How does a small protein grip a surface crowded with charge? The site considered here, on an Hpt domain-containing protein from a Synergistaceae bacterium, is mostly helical, with arginines, lysines and acidic residues surrounding a few nonpolar side chains. A binder must meet these groups while paying the cost of stripping water from them. All structures and outcomes below are computed, so every statement about binding is a prediction rather than a measurement.

Target sequence: MININDLKKFGIDVEEVTRQHKGNYEVFLNSLADFAEDKNYEQMLAFLSSNDYKSAFTHAITLKRVSGRLNFSDLYNNLRILTDLLRSCEPVNTSEIVALLKKDYAKILEAINYIK

Starting binder, a 93-residue minibinder: SILEDEAVRILRDVKKDAEKAVELTAKEIADVFRDLGYEVDEETLLALIVSILRAAGYTDPEIISDRADELLYFLRHNKEAARFFGRQVEEMQ

In silico complex, binder last:
């Protein structure tokens, strides 16, 4: 049985998960597992590396929205920084924030493996 | 004048696009306040959110939508702020 509080170490705001789901975590755990199929992270990185900042911004916004709704607070907060940098859709150096985002995203993938 | 009438029409259409862009987020924000026990009229809250974001200089509906989502996140993850703003919204009605 998964203790929802064990997910805190992966950068998930477990207090808000508890409040939203009121003890029935099936929907949240299914949504967390389904996040493995989300392509916005990969697309965001691909468009950044090809200097398509407009497309990268669109995928980053979508990933930020999903992260916020699933309470991935670490990933969300760094995506907020990234989307602020990309808002003009003009060339910008994102290497430092992307390095942080990669660590946040890896923690979410660890959470997904944990609940399998 | 004809020019003034066209300007009013354009501004009205821009406001409606912004309201459409944040309509679902405003419903979720209203639910945050209602869960805390505050009475919230969704249309009044929607208009307030759009007015604040436009006064802050945001005119692009996509950006307005993004900022509204950030507000929802903030209110969900900061209970004291949600109580403060929920009370303010209720008192304005």
């Amino acid at each position: 049985m998964i203790n929802i509080n064990d997910l805190k170490k992966f950068g998930i705001d477990v207090e808000e998960v508890t409040r939203q789901h009121k003890g029935n975590y099936e929907v949240f755990l299914n949504s967390l597992a389904d996040f493995a199929e989300d392509k916005n992270y990969e697309q965001m990185l691909a468009f950044l590396s090809s200097n398509d900042y407009k497309s990268a911004f669109t995928h980053a916004i979508t990933l930020k929205r999903v992260s916020g709704r699933l309470n991935f607070s670490d990933l969300y907060n760094n995506l907020r920084i990234l989307t602020d940098l990309l808002r003009s859709c003009e060339p910008v150096n994102t290497s430092e924030i992307v390095a942080l985002l990669k660590k946040d995203y890896a923690k979410i993938l660890e959470a997904i493996n944990y609940i399998k | 004048s004809i020019l003034e009438d066209e300007a009013v029409r354009i501004l009205r259409d821009v406001k409606k696009d912004a309201e459409k862009a944040v309509e679902l987020t405003a419903k979720e924000i209203a639910d945050v306040f209602r869960d805390l026990g505050y009475e919230v009229d969704e249309e009044t809250l929607l208009a307030l959110i759009v007015s604040i974001l436009r006064a802050a200089g945001y005119t692009d509906p996509e950006i307005i939508s993004d900022r509204a989502d950030e507000l929802l996140y903030f209110l969900r993850h900061n209970k004291e702020a949600a109580r403060f703003f929920g009370r303010q919204v209720e008192e304005m009605q």

The binder meets the target mainly through helix 3, with help from helix 1. Each mutant is made from, and compared with, the best design so far, called the reference. Swaps always refer to binder residues.

## Mutant 1

E28→K + R67→F is strongly disfavored by the calculation. In the reference, E28 on helix 1 forms a salt bridge with target R69, while R67 on helix 3 pairs with target D84, close to the like charge of target R87. The mutant has no reliable docked structure. Lysine would face a positive partner and phenylalanine cannot form an ion pair, so either swap could be responsible.

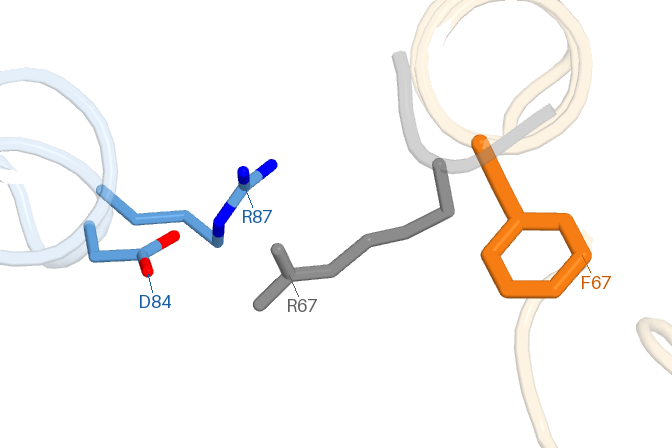
R67→F beside target D84 and R87, with the old side chain gray, the new one orange and target residues blue. These views use one predicted model apiece and draw its polar contacts as dashes; a bond that most other predictions lack is treated as absent in the text.

## Mutant 2

D66→V + R67→F is predicted to impair binding severely. D66 on helix 3 lies against target I61 and pairs with target K64. Valine might preserve the nonpolar contact, but together the swaps remove two salt bridges, and no dependable complex emerges. R67→F has appeared only in combination, so its own cost is unknown.

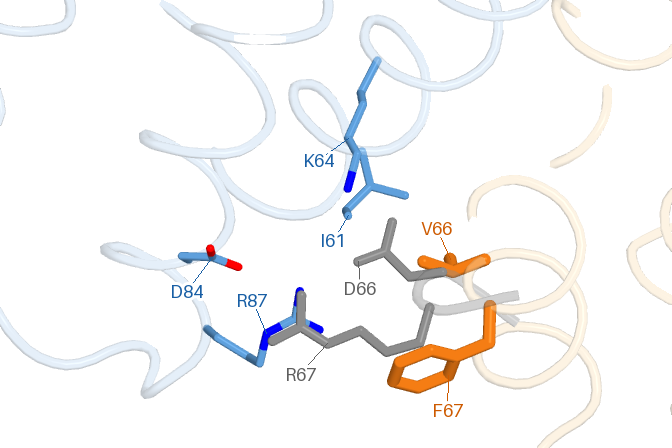
D66→V + R67→F with target I61, K64, D84 and R87.

## Mutant 3

With L72→Q + Y73→G, predicted binding is greatly reduced. On helix 3, L72 only grazes target R69, whereas Y73 rests on target G68, S73 and Y76. The mutant cannot be placed with confidence. Glycine removes the whole ring and tends to weaken helices, making it the likelier cause, although the glutamine may contribute.

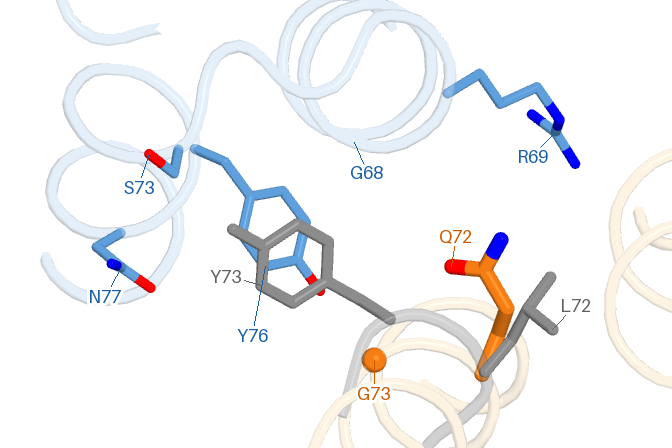
L72→Q + Y73→G near target G68, R69, S73, Y76 and N77.

## Mutant 4

L72→K + Y73→I is also heavily disfavored, and its docking is again uncertain. Isoleucine is nonpolar, but its branched shape may be a poor substitute for a flat ring over target G68. Lysine also brings positive charge near target R69, and the two effects cannot be separated.

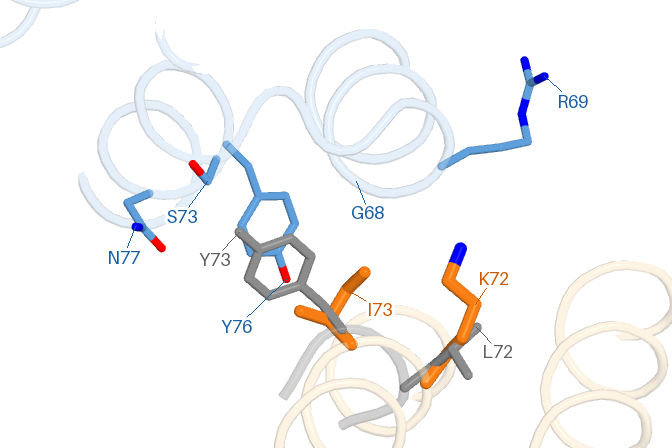
L72→K + Y73→I near target G68, R69, S73, Y76 and N77.

## Mutant 5

Y73→F leaves predicted binding essentially unchanged. Phenylalanine covers the same target residues, G68, S73 and Y76, suggesting that the hydroxyl is dispensable. Nearby contacts shift: binder R76 gains a salt bridge to target E16, binder H77 moves its hydrogen bond from target N71 to D13, and binder D66 loses its packing on target I61. The reference keeps tyrosine.

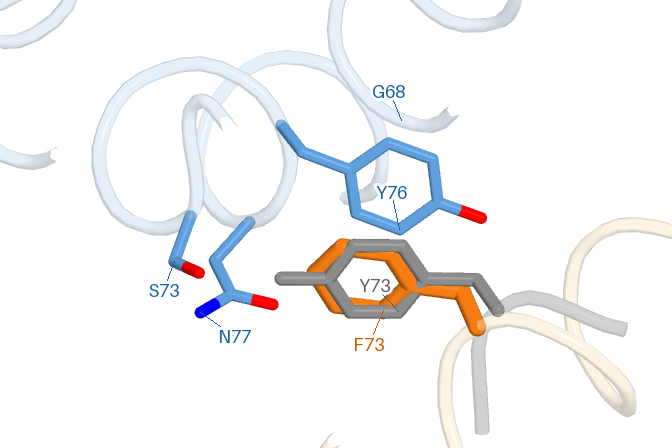
Y73→F with target G68, S73, Y76 and N77.

## Mutant 6

D69→S is predicted to improve binding. The aspartate on helix 3 forms salt bridges with target R65 and R69, whereas serine only brushes target R65 and Y76. Elsewhere, binder E62 gains packing on target T58. The lost ion pairs may not have repaid the cost of dehydrating the carboxylate, or the smaller residue may let the helix settle better. This mutant becomes the reference.

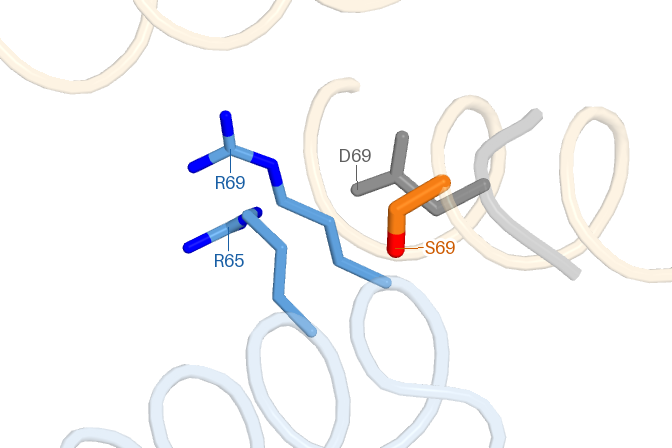
D69→S beside target R65 and R69.

## Mutant 7

The calculation favors L24→E + H77→R. H77 on helix 3 hydrogen-bonds to target D13 and N71 and lies against target E16. Arginine keeps the bond to N71 and makes a salt bridge with D13, although the E16 packing disappears, as does that of binder K79 on target R19. On helix 1, L24 has no persistent target contact, and E24 just reaches target R69. The new ion pair is a plausible source of the gain, but neither swap is tested alone. Both are carried forward.

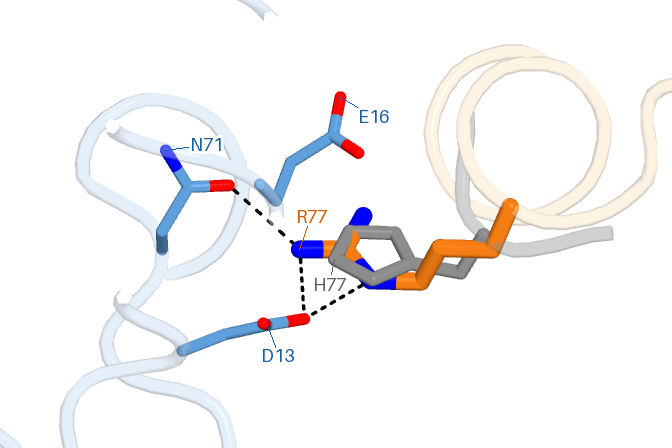
H77→R with target D13, E16 and N71.

## Mutant 8

E62→Y + Y73→F sharply reduces predicted binding. E62 on helix 3 hydrogen-bonds to target T58 and packs against T58 and I61. Tyrosine retains that packing and hydrogen-bonds to target T62 and the backbone of T58, while F73 still covers target G68 and Y76. These contacts do not explain the loss. Because Y73→F was neutral in an earlier background, suspicion falls on the added bulk or lost charge at position 62.

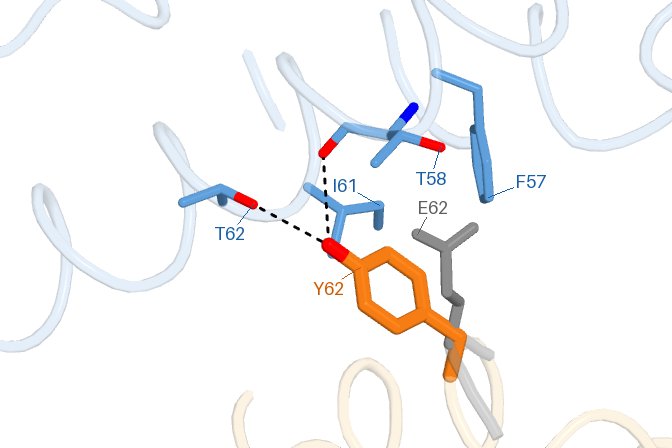
E62→Y among target F57, T58, I61 and T62.

## Mutant 9

Y73→E is strongly disfavored by the calculation. The ring that covers target G68 and Y76 gives way to a flexible, charged side chain, and no trustworthy binding mode is found. This single swap, together with the tolerance of phenylalanine alone, suggests that the patch needs a broad aromatic face.

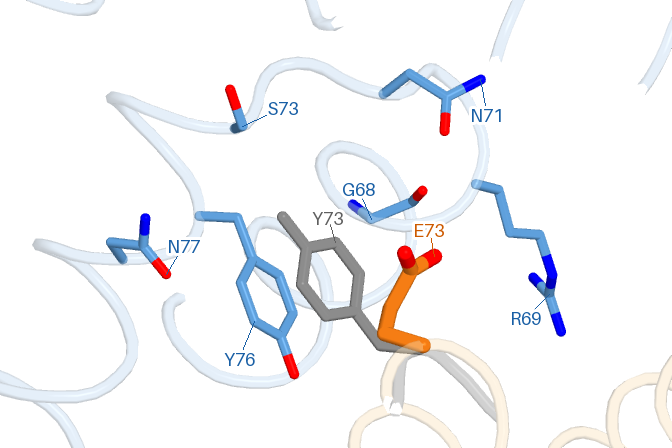
Y73→E, laid onto the earlier design's pose, with target G68, R69, N71, S73, Y76 and N77.

## Mutant 10

Predicted binding falls steeply with R77→Y. Arginine pairs with target D13 and hydrogen-bonds to target N71, but the tyrosine mutant has no convincing docked arrangement. Lost charge is probably only part of the reason, since the earlier histidine docked without a salt bridge. The larger ring may also fit poorly against these loop residues.

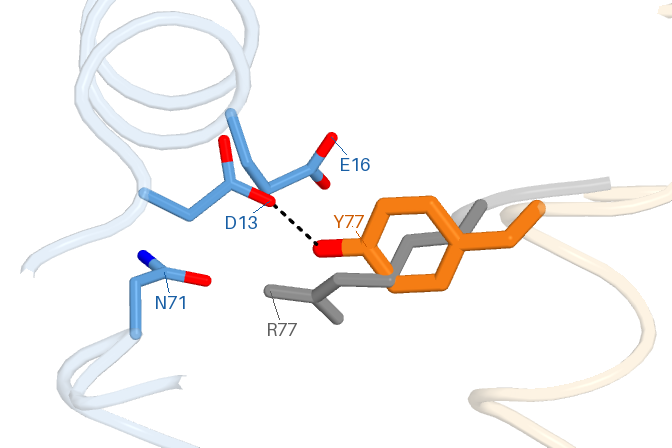
R77→Y beside target D13, E16 and N71.

## Mutant 11

E19→V + I63→V is favored by the calculation. On helix 3, V63 packs against target F57 and R87 just as isoleucine does, with one carbon fewer. Position 19 on helix 1 makes no lasting target contact before or after. The contacts leave the gain unexplained, and neither swap can claim it alone. Both enter the reference.

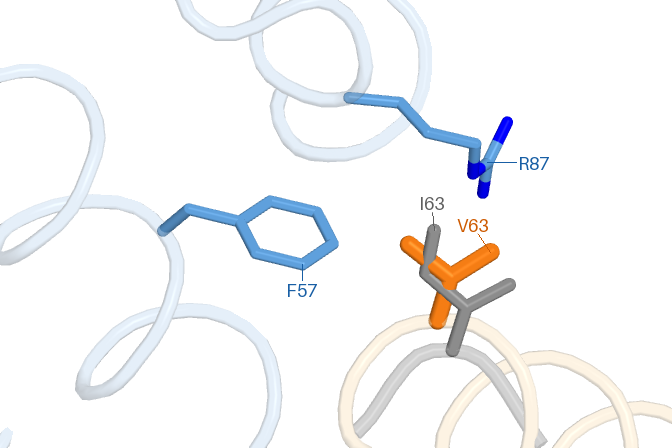
I63→V against target F57 and R87.

## Mutant 12

E62→L is predicted to impair binding. In the current reference, E62 pairs with target K54, hydrogen-bonds to target T58 and packs on T58 and I61. Leucine keeps only the I61 contact, and binder D60 also loses its salt bridge to target K54. Glutamate seems to suit this position because its carbon stem supplies packing while its charged tip reaches polar partners.

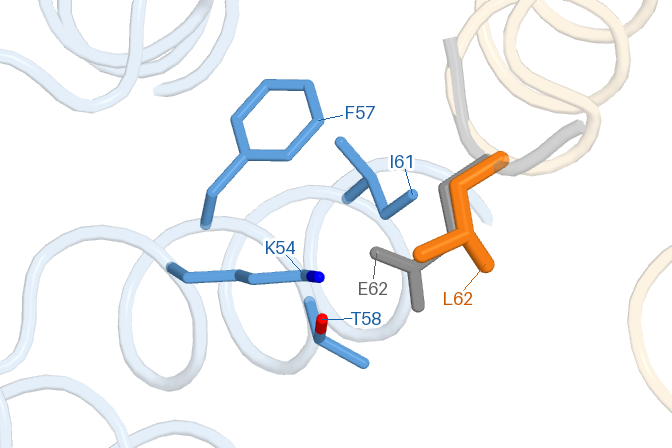
E62→L with target K54, F57, T58 and I61.

## Mutant 13

With A21→D, predicted binding is reduced. The alanine on helix 1 makes only slight contact with target R65. Aspartate packs against that arginine and forms a salt bridge, but binder S69 loses its own packing on it. The new partner may draw the arginine out of a better position. As at binder position 69, a small neutral residue fares better than aspartate near target R65.

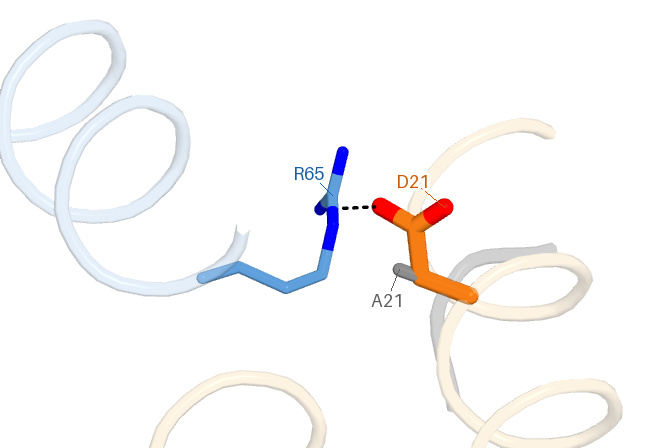
A21→D beside target R65.

## Mutant 14

A21→D + E70→D greatly reduces predicted binding. D21 again pairs with target R65 at the expense of binder S69. On helix 3, E70 bridges target K64 and R87 despite the nearby negative charge of target D84. The shorter aspartate keeps K64 and hydrogen-bonds to target Y76, but loses R87. Since the loss exceeds that of A21→D alone, the reach of glutamate probably matters.

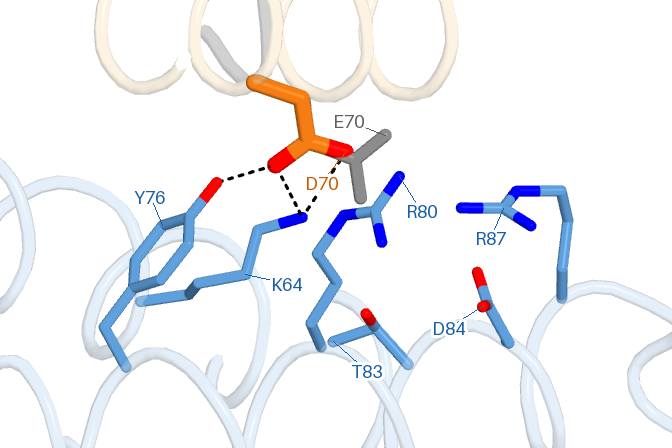
E70→D with target K64, Y76, R80, T83, D84 and R87.

## Mutant 15

R67→K makes no appreciable difference to predicted binding. In this reference, R67 sits near the like charge of target R87 without pairing with target D84. Lysine restores that pair but remains close to R87. Binder E70 gains packing on target R80, while binder D66 loses its salt bridge to target R87. The gains and losses appear to cancel, and arginine stays.

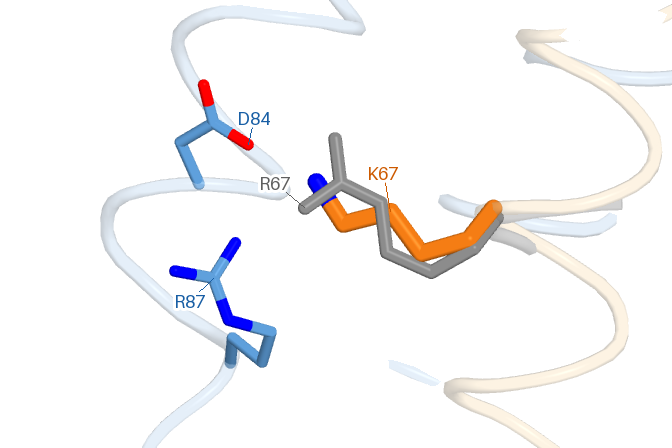
R67→K with target D84 and R87.

## Mutant 16

The calculation disfavors A21→D + V22→L. Once more D21 pairs with target R65, and binder S69 loses its packing there. Neither valine nor leucine at position 22 on helix 1 holds a steady target contact. The outcome resembles that of A21→D alone, so leucine offers no evident rescue.

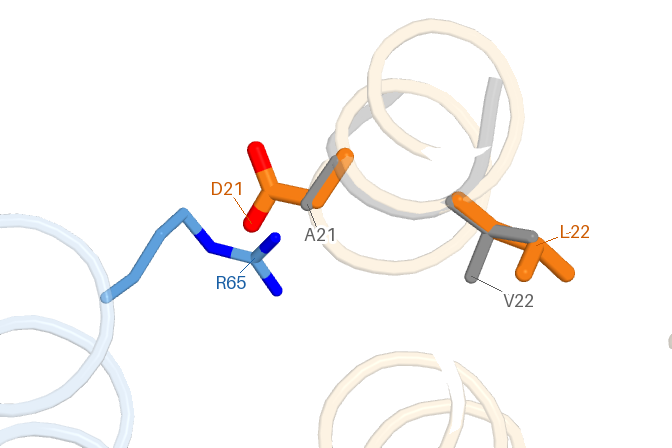
A21→D + V22→L near target R65.

## The resulting design

The best design is mutant 11, which carries E19→V + L24→E + I63→V + D69→S + H77→R. Its interface is modeled with confidence, and its predicted binding is much better than that of the starting binder.

Final sequence: SILEDEAVRILRDVKKDAVKAVEETAKEIADVFRDLGYEVDEETLLALIVSILRAAGYTDPEVISDRASELLYFLRRNKEAARFFGRQVEEMQ

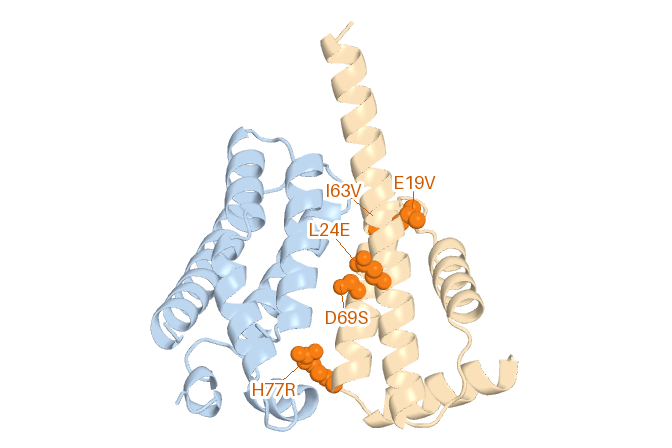
The final complex, with the target pale blue, the binder pale orange and side chains that differ from the start as orange spheres.

## What the target asks of a binder

The predictions favor a helix with two nonpolar anchors: an aromatic ring at binder position 73 over target G68 and Y76, and a compact aliphatic residue at 63 against target F57 and R87. Around them, they favor glutamate at 62 for target K54 and T58, glutamate at 70 for target K64 and R87, and arginine at 77 for target D13 and N71. Binder E28, D60 and D66 add salt bridges to target R69, K54 and K64 respectively, though none is tested alone. Position 67 accepts arginine or lysine.

The calculations argue against removing the ring at 73, placing tyrosine at 77, replacing the glutamate at 62 with leucine and, probably, shortening the one at 70. Near target R65 they prefer small neutral residues, alanine at binder position 21 and serine at 69, to aspartate. Even on so charged a surface, an extra salt bridge can lower predicted binding.